Client: The target is a GNAT family N-acetyltransferase from Stappiaceae. Its site mixes greasy side chains, strand backbones that need hydrogen-bond partners, and charged groups. How can one 73-residue minibinder satisfy all three?

The target sequence: MRQQDFEEISCLWEVWDTRALGVCAIETAVPGMVWSVWYDGQPAAAFGFSQASAFDPQHWQAWAFGTARFKRCVPLITRHILSLRPQIERDCRRLQVITMCGHDIAHRWIEALGAEREGRLKSYGRGGEDFLIYAWTGSDGARGGEQDNF

The starting binder: QRPLTAAEFALYLIGEKAPILYATSEDDGDEVASEGYDLSADFNPELNKIAKKMSKEFSKLPDDAEFSLIFNQ

Computed backbone of the complex, before any changes:
């Protein structure tokens, strides 16, 4: 039997297994904000939003993972997330996402989804890996009815 | 039937508690509605444009490449 490793997960978690990954995704979820994706009858991806802080229900963190079939799910996941924008703007003050500095496709995807890069998280990974942090925020003038083109 | 990878098992576990969305392959301009998912994406072409762009970007990854963006909490 062969297990496939998630490189980025190993940078963040000392010990993990399949049960811990699935349970954590469900237990930390913003209610109603977790999805599983199947491609050709096979599980391929999961994605969602978790609470980034136990005491701030409007501060969310985005996540996603999948097998080698993940790339087949990208159009569906992308459309789904974009369609959630009104709900996110209503209920979430800050939705953030982090990823390794060298994860170029993730950076392009996150930016295409409308996130803004906020900075570099030095030595964030357990092996000293740097990450970038991105966010979508509802507080940047959006509360006053202005659009981001201002 | 081959043994499940660690990723596949976690995905099955999540699917027991969360909605399952079904992705479909596209075939030369055909659009196929998937069971359990509304594919009325044509009513918002801006979303489709972004989705198609990212599909092209991701298609450049090696066939065995996995993907993760995971929370640390």
């Amino acid at each position: 039997m062969r297990q496939q490793d998630f490189e980025e997960i190993s940078c963040l978690w000392e010990v993990w297994d399949t049960r811990a990954l699935g349970v954590c995704a469900i237990e930390t979820a913003v209610p109603g904000m977790v999805w599983s994706v199947w491609y050709d009858g096979q599980p391929a991806a999961a994605f969602g939003f978790s609470q980034a802080s136990a005491f701030d229900p409007q501060h969310w963190q985005a996540w996603a993972f999948g097998t080698a079939r993940f790339k087949r799910c990208v159009p569906l996941i992308t459309r789904h997330i974009l369609s959630l924008r009104p709900q996110i703007e209503r209920d979430c003050r800050r939705l953030q996402v982090i990823t390794m500095c060298g994860h170029d496709i993730a950076h392009r995807w996150i930016e295409a989804l409308g996130a803004e890069r906020e900075g570099r998280l030095k030595s964030y990974g357990r092996g000293g890996e740097d990450f970038l942090i991105y966010a979508w925020t509802g507080s940047d003038g959006a509360r006053g009815g202005e659009q981001d083109n201002f | 039937q081959r043994p499940l990878t660690a990723a596949e098992f976690a995905l099955y576990l999540i699917g027991e508690k969360a909605p399952i969305l079904y992705a479909t392959s596209e075939d030369d301009g055909d659009e196929v509605a998937s069971e359990g998912y509304d594919l009325s994406a044509d009513f918002n072409p801006e979303l489709n444009k972004i989705a198609k762009k990212m599909s092209k970007e991701f298609s450049k990854l090696p066939d065995d490449a996995e993907f993760s963006l995971i929370f640390n909490q």

Consultant: It sets helices against the hydrophobic patches, pairs short strands with the target's backbone and adds salt bridges. Every structure and binding outcome here is computed, and none is measured. Each step changes binder residues in the best design so far, the template, and is judged against it.

Client: What does valine in place of Pro19 do?

Consultant: It is predicted to be neutral, so the template stays. Valine keeps proline's contacts with target Trp35 and Ser36. It also has the backbone NH that proline lacks and adds a hydrogen bond to target Val34, without evident benefit.

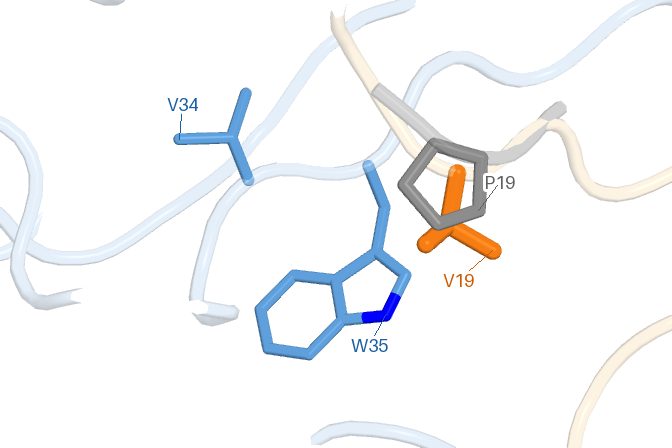
Valine in place of Pro19 by target Val34 and Trp35, with the old side chain gray, the new orange and target residues blue. Throughout, dashed lines are the polar contacts of just the one model drawn; only those that persist from model to model count as bonds in the text.

Client: And phenylalanine in place of Ile14, with arginine in place of Leu69?

Consultant: That pair is predicted to bind far worse. Ile14 originally meets target Ala25 and Phe65, and Leu69 meets target Trp109 and Ile110. The variant cannot be placed reliably, so crowding and buried charge are only possible explanations.

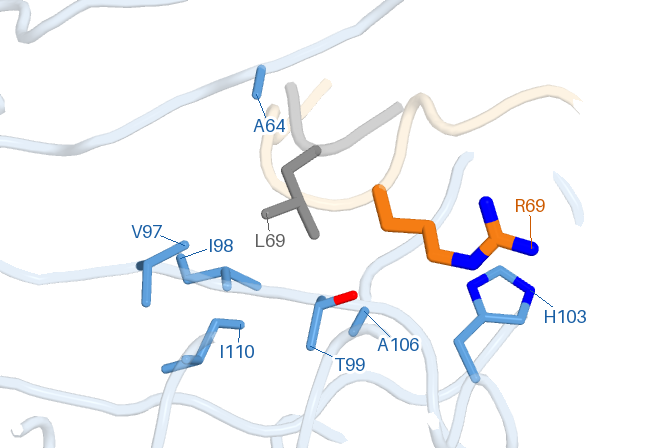
Arginine in place of Leu69, with target Thr99, Ala106 and Ile110.

Client: Isoleucine in place of Leu11?

Consultant: This is expected to enhance affinity, and it becomes the template. The first-helix residue still covers target Pro43, Ala44, Ala45 and Phe65, but leaves Ala46. Its different branching may fit better, though the contacts don't explain the gain.

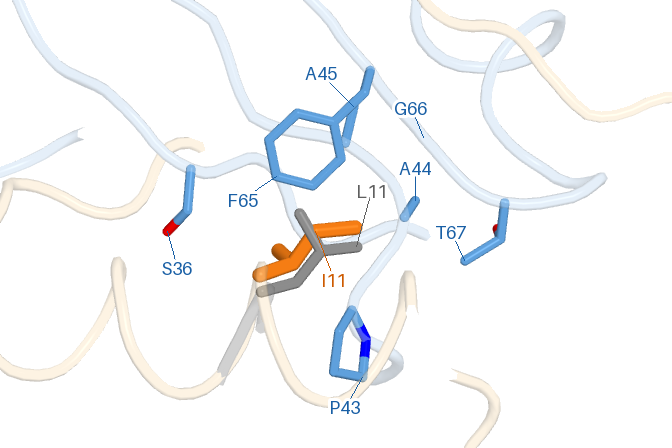
Isoleucine in place of Leu11, with target Pro43, Ala45 and Phe65.

Client: What about isoleucine in place of Asp30 and glutamate in place of Ser68?

Consultant: Predicted binding is about the same, and neither is kept. Loop position 30 loses a marginal contact with target Arg79, while strand position 68 trades target Phe6 and Phe65 for Ile9.

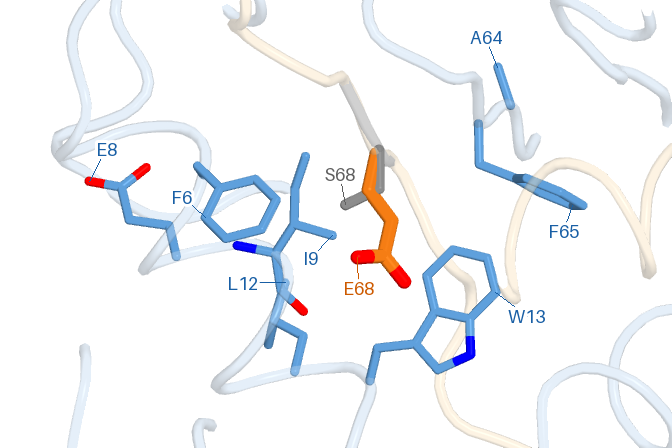
Glutamate in place of Ser68, with target Phe6, Ile9 and Phe65.

Client: Glutamine in place of Tyr37?

Consultant: The modelled interaction holds level, so tyrosine stays. This loop residue gives up its contact with target His80, which apparently contributes little.

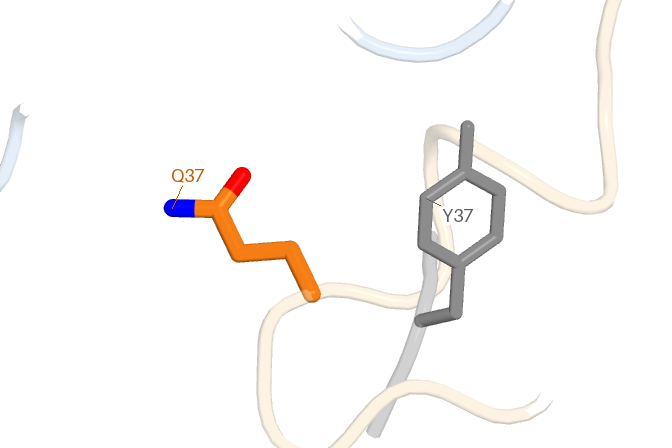
Glutamine in place of Tyr37, with the old binder overlaid on the new pose.

Client: Isoleucine in place of Ala23?

Consultant: It is predicted to be neutral and is set aside. Isoleucine adds contact with target Tyr39, but both residues make the backbone bonds to target Trp38 and Asp40, probably this strand position's main job.

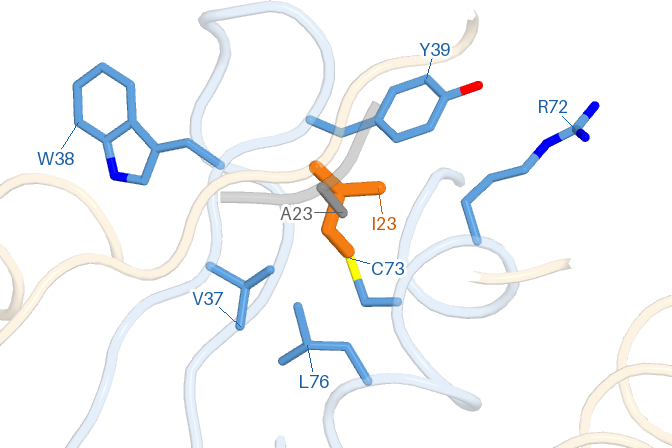
Isoleucine in place of Ala23, with target Trp38 and Tyr39.

Client: How about valine in place of Ala18, plus lysine in place of Leu69?

Consultant: Together they are expected to reduce affinity sharply. Valine extends the loop's contact from target Val34 to Trp35 and Ser36. Lysine loses leucine's hydrophobic packing and its pairing with target Ala64, leaving a backbone hydrogen bond to target His103. A charge in that greasy pocket is the likelier cause, though it isn't isolated.

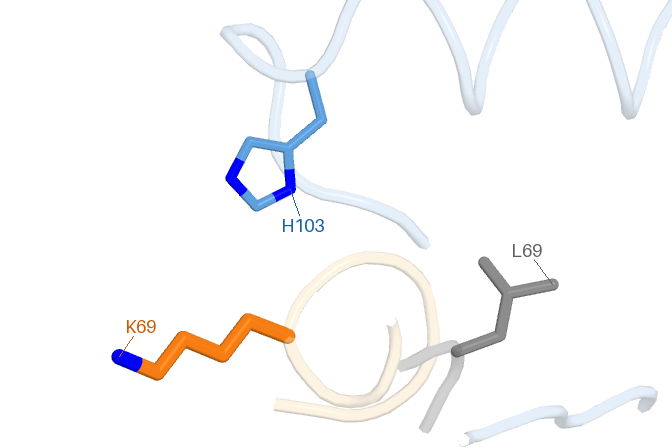
Lysine in place of Leu69 by target His103, with the old binder overlaid on the new pose.

Client: Tyrosine in place of both Glu31 and Asp42?

Consultant: The modelled interaction gets stronger, and both join the template. Loop position 31 loosens its contact with target Leu76. In the second helix, Tyr42 lies against target Arg79, where aspartate has no steady partner. Aromatic rings suit arginine's flat, charged end, but the credit belongs to the pair.

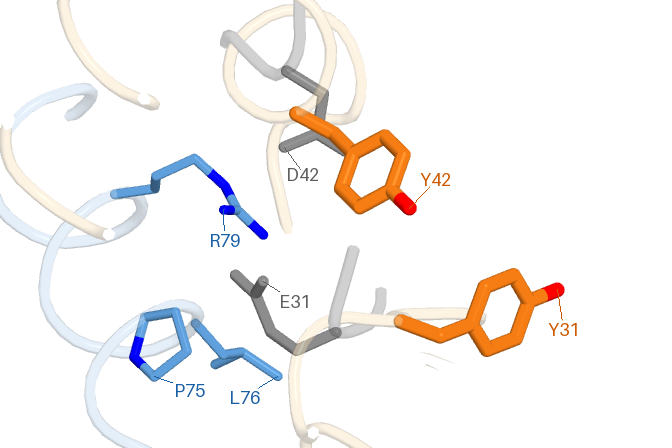
Tyrosines in place of Glu31 and Asp42, with target Pro75, Leu76 and Arg79.

Client: Valine in place of Ile70?

Consultant: Expected affinity hardly moves, so isoleucine stays. The smaller loop residue keeps target Ile9 and exchanges Trp13 and Leu21 for Glu8 and Leu12, suggesting an accommodating surface.

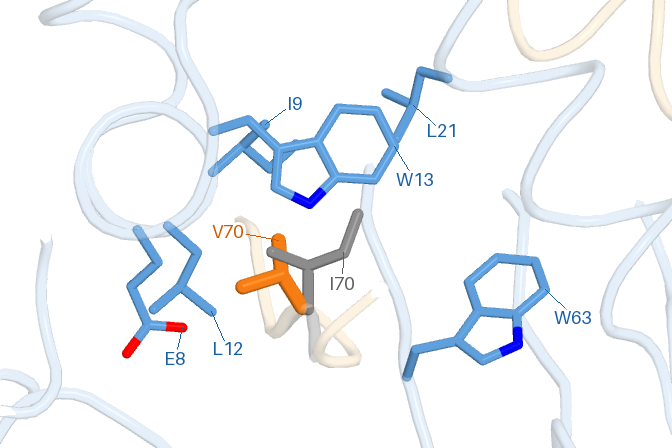
Valine in place of Ile70, with target Ile9, Leu12 and Trp13.

Client: Valine in place of Leu13, together with glutamine in place of Gly15?

Consultant: These first-helix changes are predicted to be neutral and aren't kept. Leucine grazes target Thr18 and Arg19, whereas valine rests on Gly22 and Val23. Glutamine, like glycine, only skims target Ser36, and also brushes Trp38.

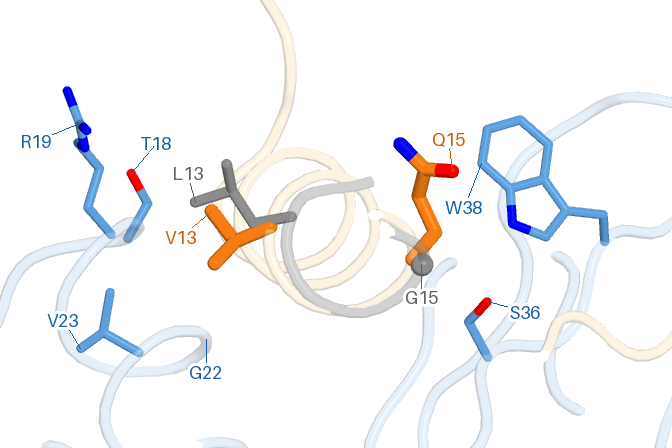
Valine in place of Leu13 and glutamine in place of Gly15, with target Gly22, Val23 and Ser36.

Client: What happens with tyrosine in place of Phe67?

Consultant: It is predicted to bind worse. This second-strand residue keeps target Gly66 and Phe70, but loses packing against His103, Ile105, Ala106 and Trp109. The added hydroxyl probably fits poorly in that largely nonpolar pocket.

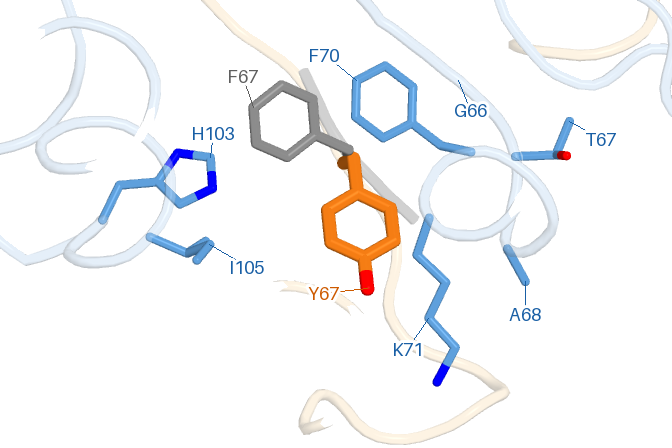
Tyrosine in place of Phe67, with target Phe70, His103 and Ile105.

Client: And tyrosine in place of Phe58?

Consultant: The modelled interaction gets weaker. From the third helix, either ring touches target Phe70, Lys71, Val74, Ile105 and Trp109, so those contacts don't explain it. Burying a hydroxyl may be the cost.

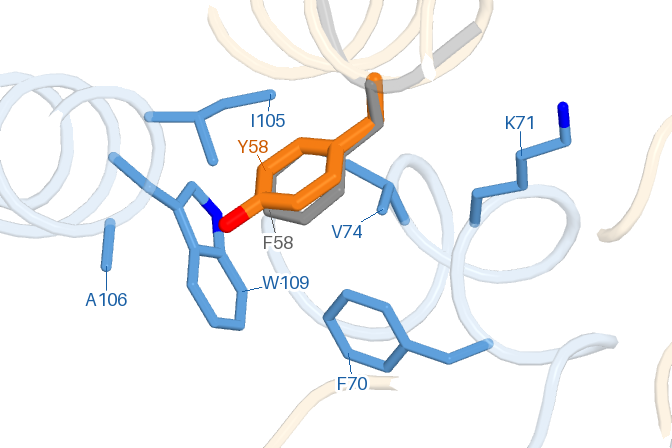
Tyrosine in place of Phe58, with target Phe70, Val74 and Trp109.

Client: Threonine in place of Ala51?

Consultant: That is predicted to be deleterious. Alanine nestles against target Pro75, Thr78 and Arg79, and threonine loses Pro75. A branched side chain may be awkward where the helices meet, and threonine favors helix less.

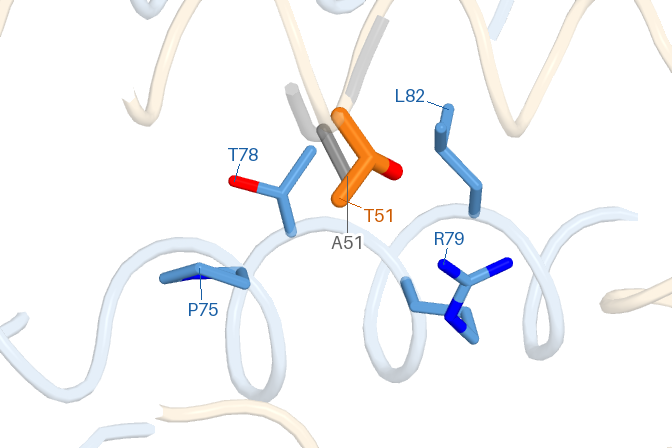
Threonine in place of Ala51, with target Pro75, Thr78 and Arg79.

Client: Aspartate in place of Glu8, with arginine in place of Met54?

Consultant: Predicted binding is far worse. Position 8, previously peripheral, gains a salt bridge to target Arg69. Position 54 abandons target Arg108 and Trp109, pairing with Asp148 but nearing the like charge of Arg85. The new salt bridges seemingly cannot repay the lost packing, although neither change is isolated.

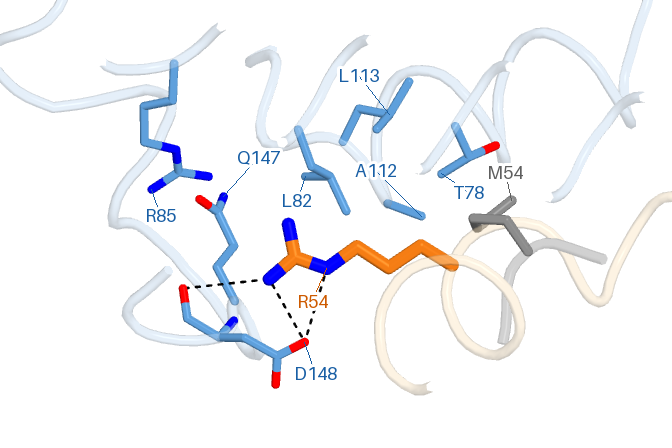
Arginine in place of Met54 by target Arg85 and Asp148, with the old binder overlaid on the new pose.

Client: Histidine in place of Leu69?

Consultant: It is expected to reduce affinity. Backbone pairing with target Ala64 survives, but histidine lies against Val97 and Thr99, losing Ala106, Trp109 and Ile110. Alongside the arginine and lysine variants, this suggests a pocket that prefers a nonpolar occupant.

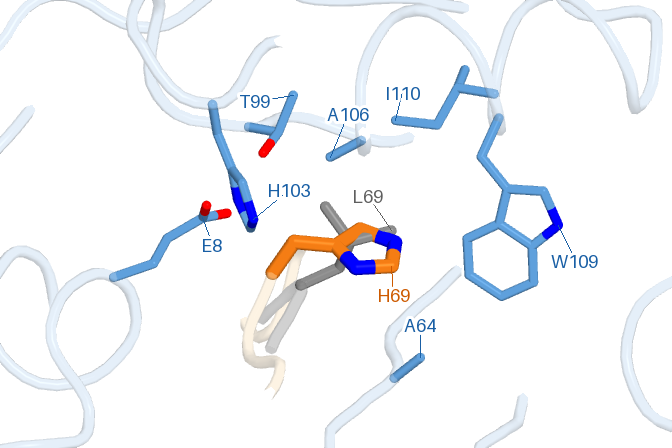
Histidine in place of Leu69, with target Thr99, Trp109 and Ile110.

Client: Glycine in place of Ala6?

Consultant: The prediction is neutral, and alanine stays. Its faint contact with target Thr18 disappears and the pose shifts: the first helix gains contacts with target Tyr39 and Asp40 while losing some with Leu21 and Phe65, perhaps an even trade.

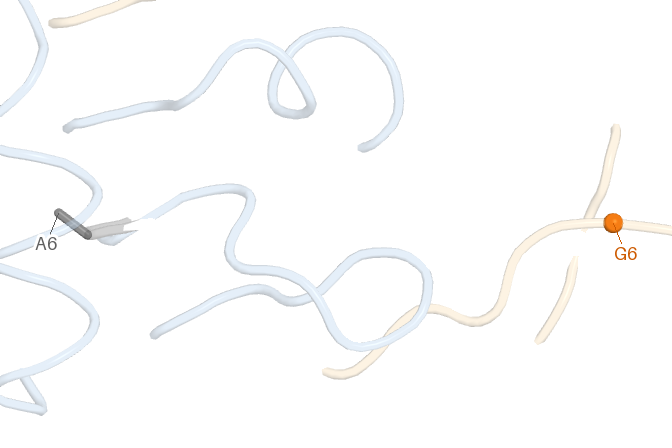
Glycine in place of Ala6, with the old binder overlaid on the new pose.

Client: Alanine in place of Ser25, and phenylalanine in place of Ile70?

Consultant: Modelled binding is much the same, so neither is adopted. Alanine drops serine's side-chain hydrogen bond to target Asp40 and its contact with Tyr39. Phenylalanine keeps isoleucine's partners and adds target Trp63 and Phe65. The effects may cancel, or both be small.

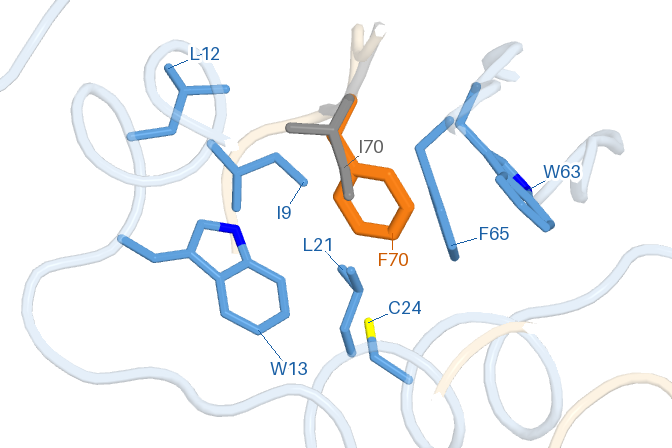
Phenylalanine in place of Ile70, with target Trp13, Trp63 and Phe65.

Client: Phenylalanine in place of Asn48?

Consultant: This third-helix change is predicted to be deleterious. Asparagine hydrogen-bonds to target Arg79, while the ring merely leans on it. That polar bond appears to be worth more here.

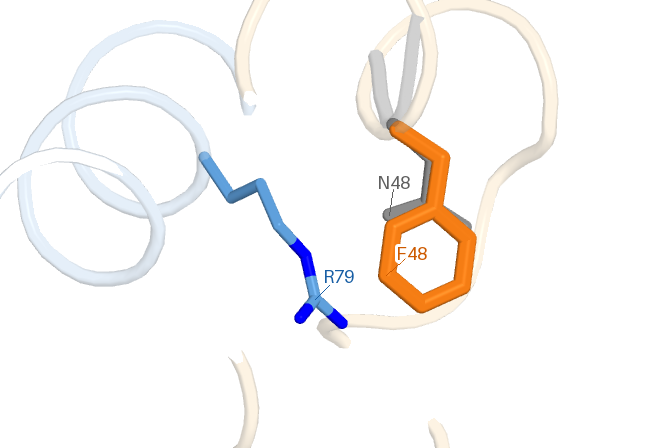
Phenylalanine in place of Asn48, with target Arg79.

Client: Valine in place of Thr24?

Consultant: No real change in affinity is expected, and threonine stays. Valine has a similar shape but loses the hydrogen bond to target Asp40, so that loop bond seems dispensable.

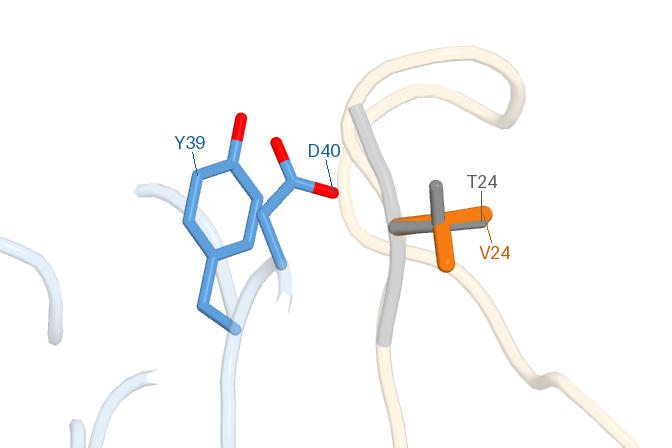
Valine in place of Thr24, with target Tyr39 and Asp40.

Client: Which design comes out best?

Consultant: The one with isoleucine in place of Leu11 and tyrosines in place of Glu31 and Asp42. It is predicted to bind far better than the start, with a confidently modelled interface.

Its sequence: QRPLTAAEFAIYLIGEKAPILYATSEDDGDYVASEGYDLSAYFNPELNKIAKKMSKEFSKLPDDAEFSLIFNQ

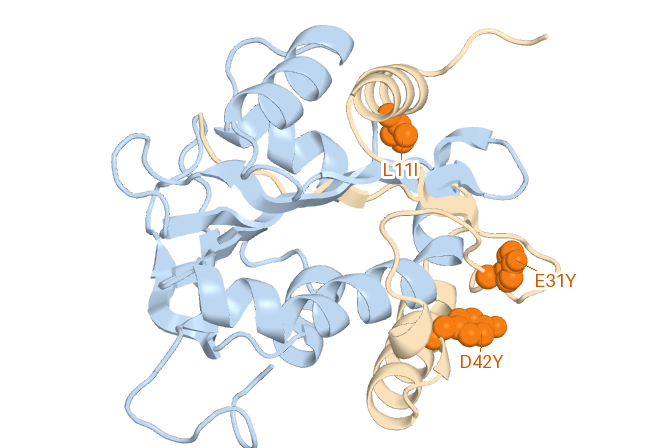
The final complex, with the target pale blue, the binder pale orange and side chains that differ from the start as orange spheres.

Client: So what does this target want from a binder?

Consultant: The predictions favor nonpolar side chains around target Trp109: phenylalanine at binder positions 58 and 67, leucine at 69 and probably methionine at 54. By target Phe65, they favor isoleucine at 11, with Ile14 packing alongside. Backbone pairing ties binder Pro19, Leu21 and Ala23 to target Ser36, Trp38 and Asp40, and binder Phe67 and Leu69 to target Gly66 and Ala64.

Around target Arg79, they favor the binder's small Ala51, hydrogen-bonding Asn48 and aromatic Tyr42, the last supported only together with Tyr31. Binder loop positions 19, 24, 37 and 70 look tolerant. The models argue against putting hydroxyls or charges into the hydrophobic cluster, and against assuming that extra contacts mean tighter binding.